# A minibinder against an I42 family protease inhibitor

The starting design was a 92-residue, three-helix minibinder that laid its first and third helices across a surface made largely of loops on its target, a protease inhibitor I42 family protein from Leptothrix ochracea. Every structure and binding outcome described here was predicted by computation rather than measured.

Target sequence: METIRAPDSVVLNVGATWAVALPANPTTGYRWELLPIDPPLVHQVGDAVFEPTSSEPHRVGAGGMERFFLQADAPGHVTLQWVYRRSWEHHTEPAETWQVVLRVQP

Starting binder sequence: GMRELRERLINAALHFNEVMERVMEDLSDENIVRALRAYAEVMGLLYEMRRRVEEDPSLSDEEREELLEEIGEDIENIEEIFEEFREAVRRR

The two are predicted to dock like this:
Amino acid sequence: METIRAPDSVVLNVGATWAVALPANPTTGYRWELLPIDPPLVHQVGDAVFEPTSSEPHRVGAGGMERFFLQADAPGHVTLQWVYRRSWEHHTEPAETWQVVLRVQP
Amino acid sequence: GMRELRERLINAALHFNEVMERVMEDLSDENIVRALRAYAEVMGLLYEMRRRVEEDPSLSDEEREELLEEIGEDIENIEEIFEEFREAVRRR
Repeated sequence: METIRAPDSVVLNVGATWAVALPANPTTGYRWELLPIDPPLVHQVGDAVFEPTSSEPHRVGAGGMERFFLQADAPGHVTLQWVYRRSWEHHTEPAETWQVVLRVQP
Repeated sequence: GMRELRERLINAALHFNEVMERVMEDLSDENIVRALRAYAEVMGLLYEMRRRVEEDPSLSDEEREELLEEIGEDIENIEEIFEEFREAVRRR
């Protein structure tokens, strides 16, 4: 979790839905939090859900992916930022961060 | 089977996280008891999974070692959280 990640970029049309999956393990107490979106060109649809690694027939650990669903509302550019931290440690630096630059087209 | 047990483990771990959030914000006796019960449930599932992997004759030595390592990491994660909780209760 110490590797600096390069930002990704994604192009969406207004009205499009898009999903993000981020690696997680609920036994760690960490969860991904999507930070407030500014400008609010997209919104999160529903709550994030945890999806275990079900395609691995030999897996016994609790690891998997946290999935976020988003919908584009207006054209423009916005950077979405996620932080990986425990909810009871909100005064500490997050263990991991991830971001993506969205370009939303009419 | 093992898939069902893994699913129960995931749900118990998510529940443990929710309980930890509450108890770390409010160290009432009620929240402490809830935390102890949630901890016991998640650890019970982890120990049962470990026992099944240890006793499964169909696994190669390499397969068994890999699975035990995965379970061991999950155990270490829960134990780390629980130790933090124990320190918080001690300082109450």

At one end of the interface, target V60 sat among binder M2, R6, M49, L67 and I71, while binder R6 and E70 hydrogen-bonded to the backbone of the same loop. In the middle, binder I10 rested against target F50, P52 and A62, and the target's short helical turn, P26 to T28, met binder A13, L14, N17, D74, N77 and I78. At the other end, target W88 lay against binder M20, M24 and I81, beside a salt bridge from binder E84 to target R86. Each mutant was made from and compared with the baseline, the best design up to that point.

1. D74S was predicted to destabilize the complex. From helix 3, the aspartate had hydrogen-bonded to target N25, T27 and the backbone of A62, whereas serine kept only the bond to T27. Binder N77 also lost its hold on target T27. The shorter side chain probably could not bridge the target's helical turn and the neighboring loop, and the starting design remained the baseline.

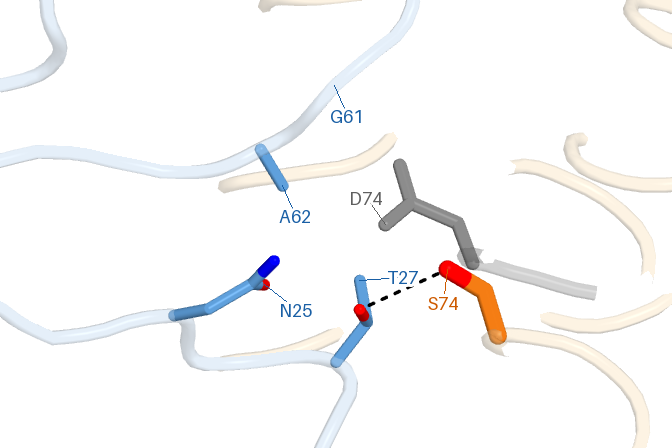
D74S is shown with target N25, T27, G61 and A62, with the old side chain in gray, the new one in orange and target residues in blue. The close-ups each come from a single predicted structure, whose polar contacts are dashed; some don't hold up in repeat predictions, and the text doesn't count them.

2. With I78T, predicted affinity rose. The isoleucine in helix 3 had packed against target T27, which threonine only grazed, and elsewhere binder E70 gained contact with target V60. A smaller side chain that was still beta-branched may have let the helix settle more comfortably, although the contacts alone did not establish why. This mutant became the baseline.

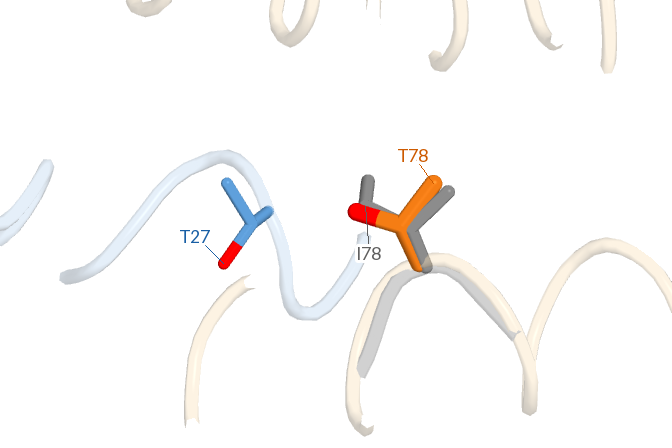
I78T is shown beside target T27.

3. N77R was expected to be a much weaker binder. The helix 3 asparagine had hydrogen-bonded to target T27 and lain against both T27 and T28, while arginine retained only the contact with T28. A long, charged side chain seemed a poor substitute for a short amide at such close range. New contacts made by binder R6 and L67 did not compensate.

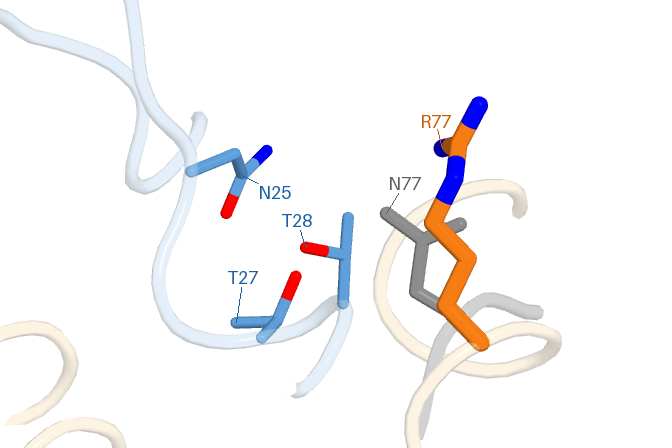
N77R is shown with target N25, T27 and T28.

4. V53Y made the modelled interface deteriorate sharply. The valine in helix 2 had only brushed target V60, and tyrosine added no more than a glancing contact with target P57. Meanwhile, binder M2 came off target V60, and binder R6 lost a hydrogen bond that it made to the target S54 backbone in the baseline. The bulky ring may have disturbed the residues that held this loop.

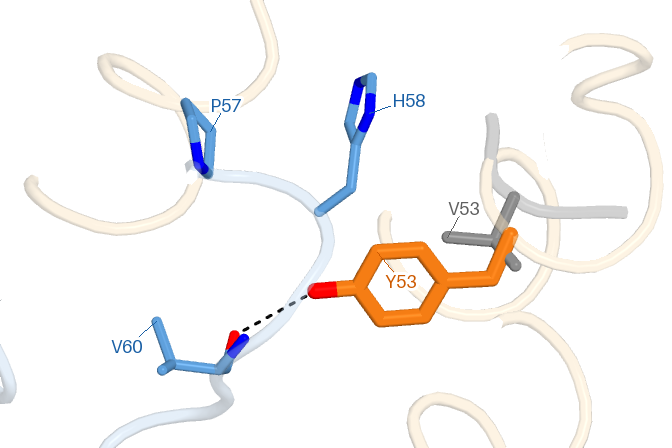
V53Y is shown near target P57, H58 and V60.

5. E25M left predicted affinity essentially unchanged. The glutamate, late in helix 1, had made only marginal contact with target H90, and methionine found no lasting partner. Hydrophobic surface at this rim position apparently had nothing to bury itself against, so the mutation was not kept.

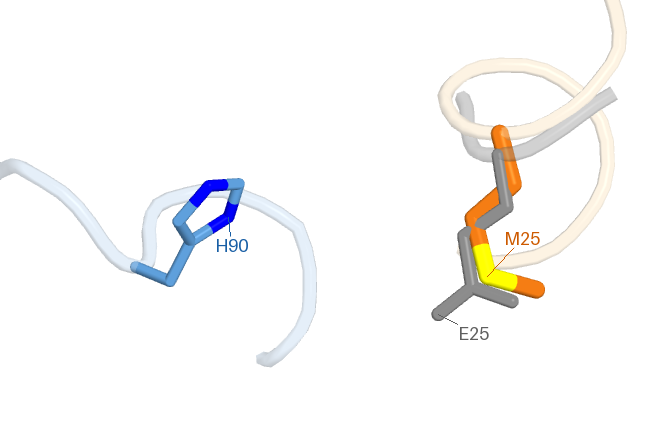
E25M is shown near target H90.

6. E25K was expected neither to help nor to hurt. Lysine also gave up the faint contact with target H90 without forming another. Since acidic, neutral and basic side chains fared alike, charge at this binder position seemed to matter little, and the baseline kept its glutamate.

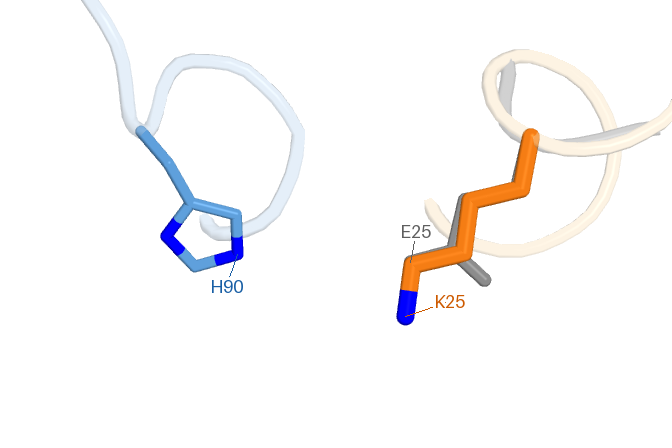
E25K is shown with target H90.

7. With T78N, predicted affinity fell. Asparagine formed a hydrogen bond to the backbone of target T27, a residue that threonine had scarcely reached. However, binder E70 lost its salt bridge to target R59, and binder L9 traded target A62 for T27. Making the new bond may have required an adjustment that cost more elsewhere than it returned, so threonine stayed.

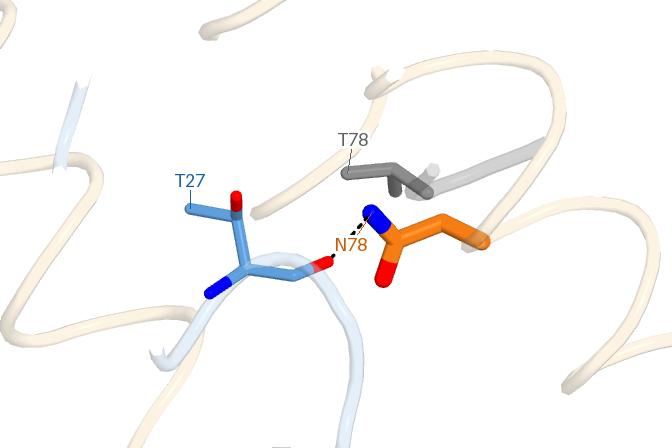
T78N is shown next to target T27.

8. I10W was expected to hurt binding. The helix 1 isoleucine had fitted against target F50, P52 and A62. Tryptophan kept P52 and A62, reached E51 and hydrogen-bonded to the A62 backbone, but it left F50. Although binder L14 picked up that ring, binder M49 lost target V60. The indole was probably too large to occupy this site without rearranging the surrounding packing.

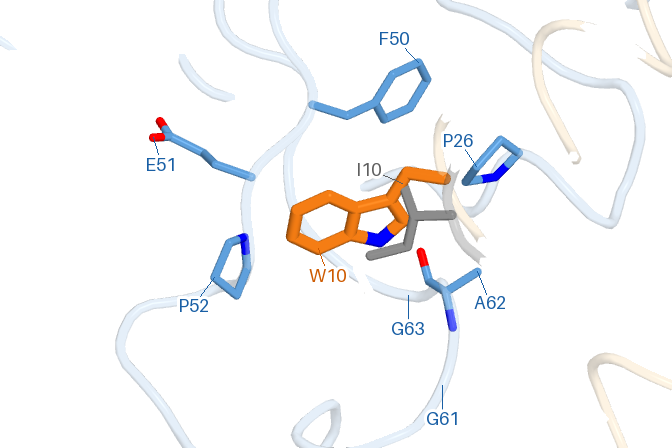
I10W is shown among target residues including F50, E51, P52 and A62.

9. L27P made no appreciable difference to predicted stability of the complex. This binder position lay in the loop after helix 1, where neither leucine nor proline engaged the target consistently. Far away, binder L67 gained target H58 and binder E70 lost its packing against target V60. The loop appeared to tolerate proline's restricted backbone, but the baseline was unchanged.

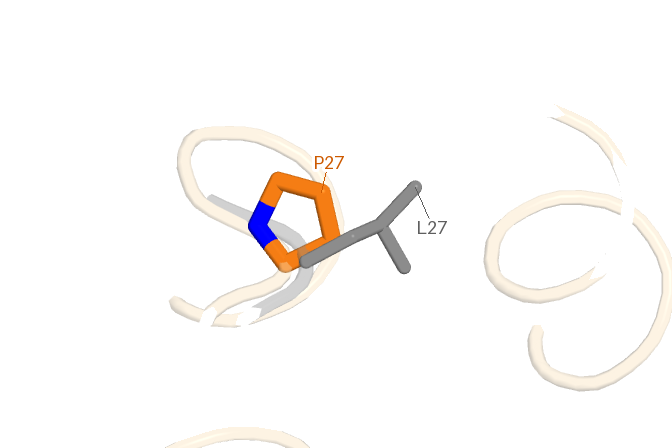
L27P is shown with no target residue close enough to be drawn.

10. R3K was predicted to bind about as well as the baseline. The arginine near the start of helix 1 had skimmed target S55 and P57, and lysine kept the charge without those contacts. Binder E70 gained a hydrogen bond to the target V60 backbone as binder R6 lost its bond to target S54. These looked like minor exchanges, and the mutation was not carried forward.

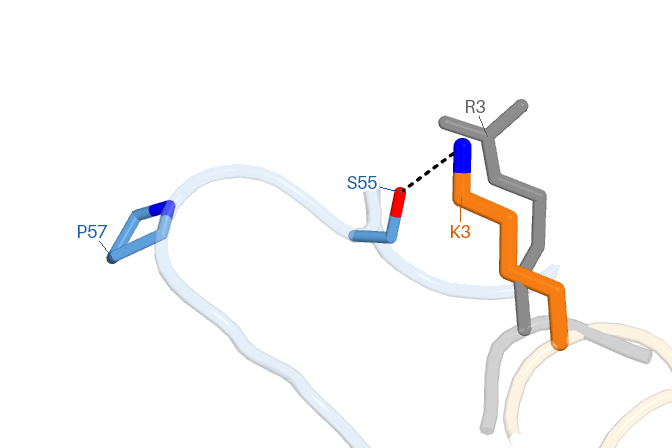
R3K is shown near target S55 and P57.

11. A13M was predicted to destabilize the complex severely. The alanine's methyl group, on helix 1, had sat against target P26 and T27. Methionine kept only T27, and the binder shifted on the target: binder M2 moved from target V60 to P57 and H58, and binder R6 lost its bond to the target G61 backbone. There was probably no room for a longer side chain where the two proteins approached so closely.

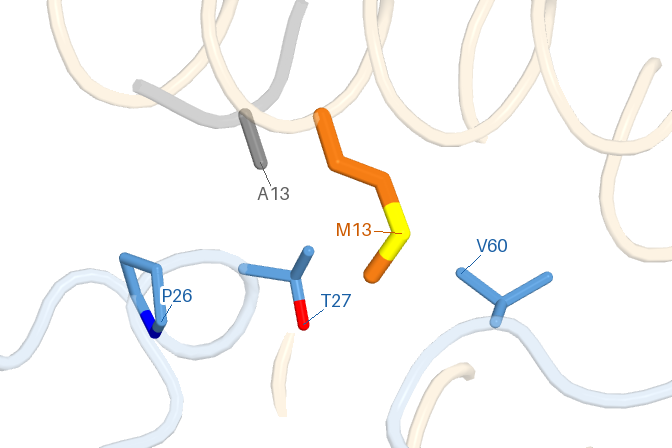
A13M is shown with target P26, T27 and V60.

12. With R3L, predicted affinity held about level. Leucine retained a slight touch on target S55 but none on P57, while binder R6 and E70 added bonds to the backbone of target G63 and V60, respectively. Taken with the lysine mutant, this suggested that binder position 3 was peripheral and did not need a charge. Arginine remained in the baseline.

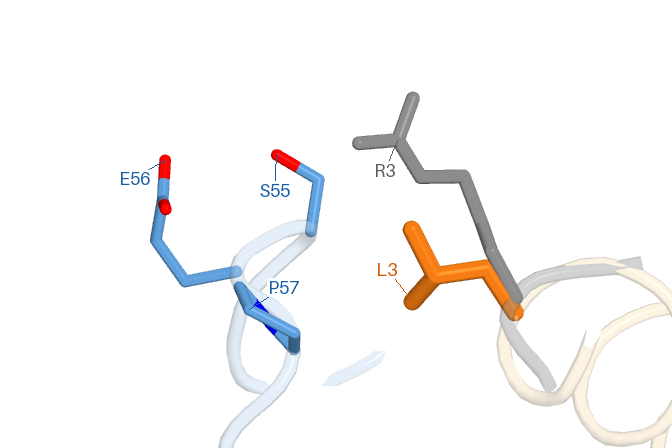
R3L is shown alongside target S55, E56 and P57.

13. D74G caused a steep fall in predicted affinity. Glycine preserved none of the aspartate's interactions with target N25, T27 and A62, and binder R6 also lost contacts with target S54 and R59. As with serine, the likely cause was damage to the polar bridge at the center of the interface, this time its complete removal. Glycine's flexibility may also have loosened helix 3.

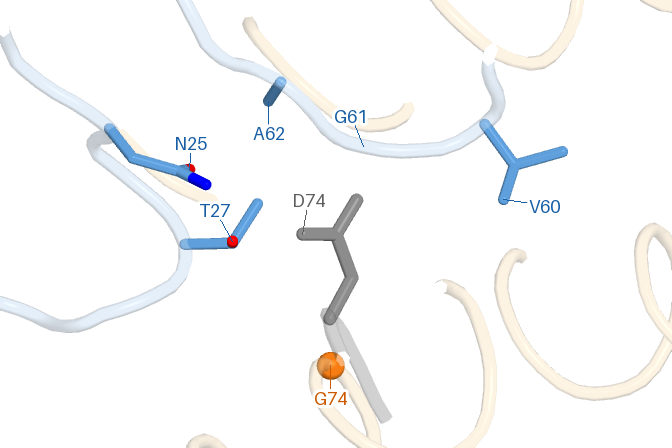
D74G is shown with target N25, T27, V60, G61 and A62.

14. I10N was expected to hurt binding badly. Asparagine still reached target F50 and A62 but no longer P52, and binder E70 lost its hydrogen bond to the target G61 backbone. An amide placed against a nonpolar patch sheds water with little in return. Alongside the tryptophan result, this implied that the site preferred a side chain both hydrophobic and moderate in size.

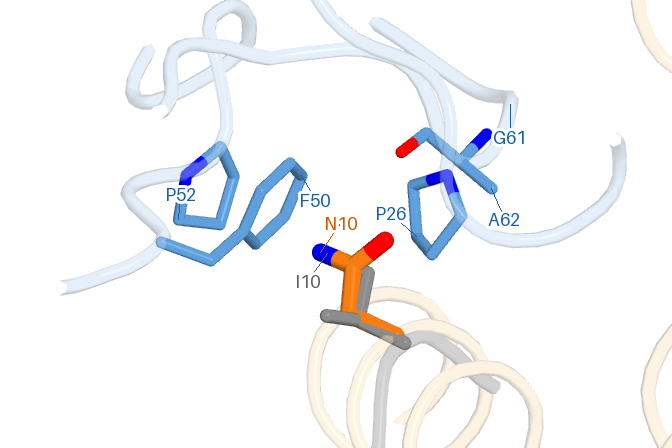
I10N is shown among target residues including F50, P52 and A62.

15. R37L was neutral for predicted binding. Neither side chain at this helix 2 position had a persistent contact with the target, and the rest of the interface stayed as it was. Exchanging a charge for a hydrophobic group away from the binding face offered no evident benefit, and it was not adopted.

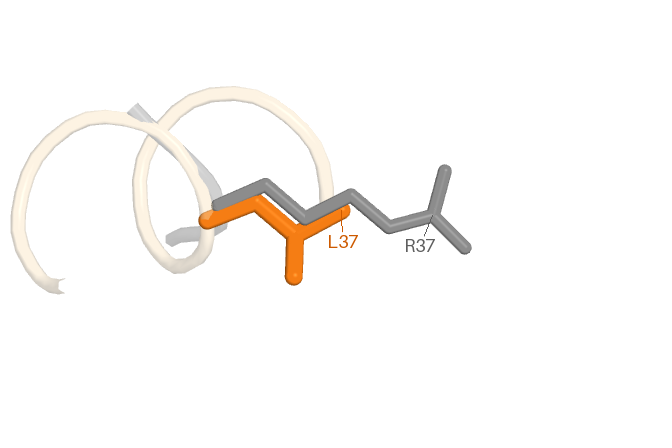
R37L is shown without target residues, as none lay near enough to draw.

16. E21Q left the modelled interface about as good as before. In the baseline, this helix 1 glutamate rested against target S87, and glutamine kept that contact while adding a hydrogen bond to it. A bond near the edge of an interface competes with water, which may explain why it brought no clear gain. The baseline retained glutamate.

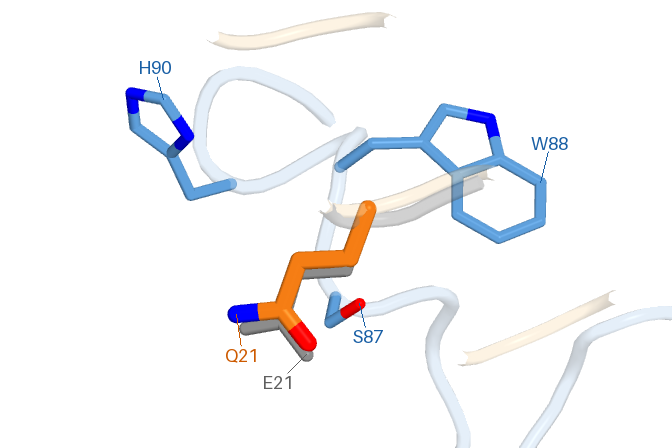
E21Q is shown with target S87, W88 and H90.

17. L14F was predicted to stabilize the complex. Leucine on helix 1 had reached only target P26, whereas phenylalanine covered P26, R31 and F50. A flat aromatic ring suits proline, arginine and phenylalanine neighbors, and it probably filled out a patch that leucine had left partly open. Small changes around binder R6 and E70 accompanied it. This mutant, carrying I78T+L14F, became the baseline.

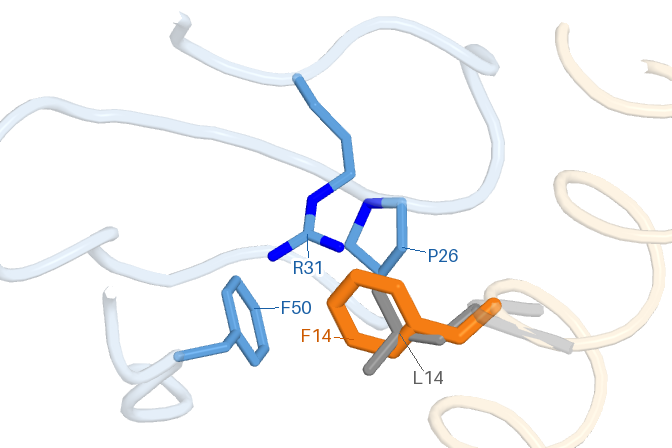
L14F is shown with target P26, R31 and F50.

18. T78K was expected to be a far weaker binder. Like asparagine before it, lysine replaced threonine's light contact with a hydrogen bond to the target T27 backbone. Here the binder changed its seating, with binder M2 and R6 both leaving target V60 and R6 losing its bond to the target T53 backbone. The position seemed to favor a compact, beta-branched residue over one that reached for that backbone, and threonine was kept.

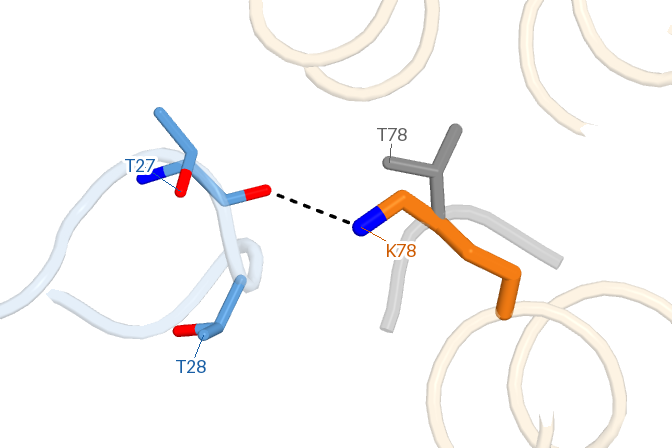
T78K is shown beside target T27 and T28.

19. With R6Y, the modelled interface deteriorated greatly. From helix 1, arginine had hydrogen-bonded to the backbone of target T53 and G61 and lain along R59 and V60, while tyrosine made no sustained contact at all. Binder E70 also lost its salt bridge to target R59 and its bonds to the V60 and G61 backbone. A rigid phenol apparently could not replace the reach and hydrogen-bond donors that organized this end of the interface.

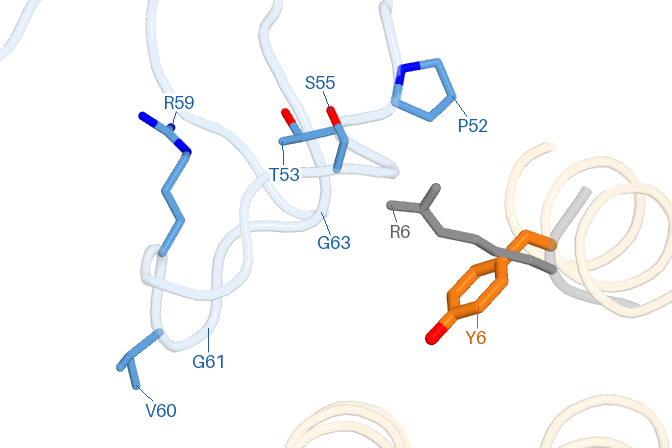
R6Y is shown among target residues including T53, R59, V60 and G61.

The best design overall was I78T+L14F. It was expected to be a stronger binder than the starting design, and its interface was predicted with confidence.

Final binder sequence: GMRELRERLINAAFHFNEVMERVMEDLSDENIVRALRAYAEVMGLLYEMRRRVEEDPSLSDEEREELLEEIGEDIENTEEIFEEFREAVRRR

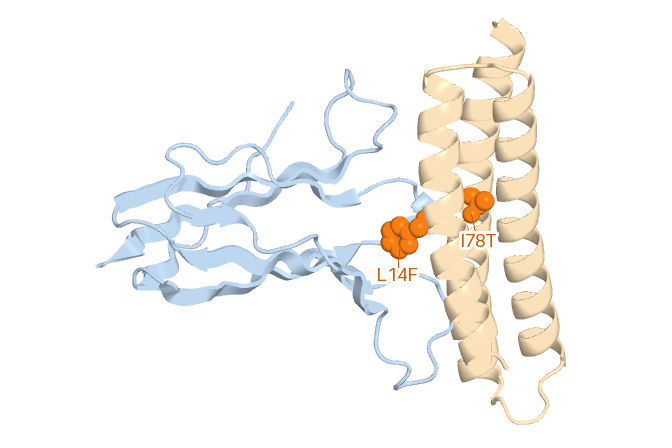
The whole final complex is shown with the target in pale blue, the binder in pale orange and the side chains changed by I78T+L14F as orange spheres.

For this target, the predictions favored a binder that held both the loop around target V60 and the helical turn around target T27 with well-matched polar side chains. Arginine at binder position 6 bound the loop's backbone alongside binder E70, aspartate at 74 bridged loop and turn, and asparagine at 77 bonded to target T27. The packing next to them was sensitive to size: the models preferred alanine at binder position 13, a medium hydrophobic residue such as isoleucine at 10, an aromatic ring at 14 against target P26, R31 and F50, and a compact threonine at 78. The hydrophobic binder residues around target V60 and W88 persisted in the final design, although M2, M20, M24, M49, L67, I71 and I81 were never varied, so their preferences remained untested.

The predictions disfavored extra bulk at binder positions 10, 13 and 53, a polar amide at 10, trimming the aspartate at 74, long basic residues at 77 or 78, and tyrosine in place of the arginine at 6. They were largely indifferent to the substitutions tried at binder positions 3, 21, 25, 27 and 37. An added hydrogen bond was not enough in itself to raise predicted affinity, and the models favored side chains that fitted the available space while leaving the main polar anchors in place.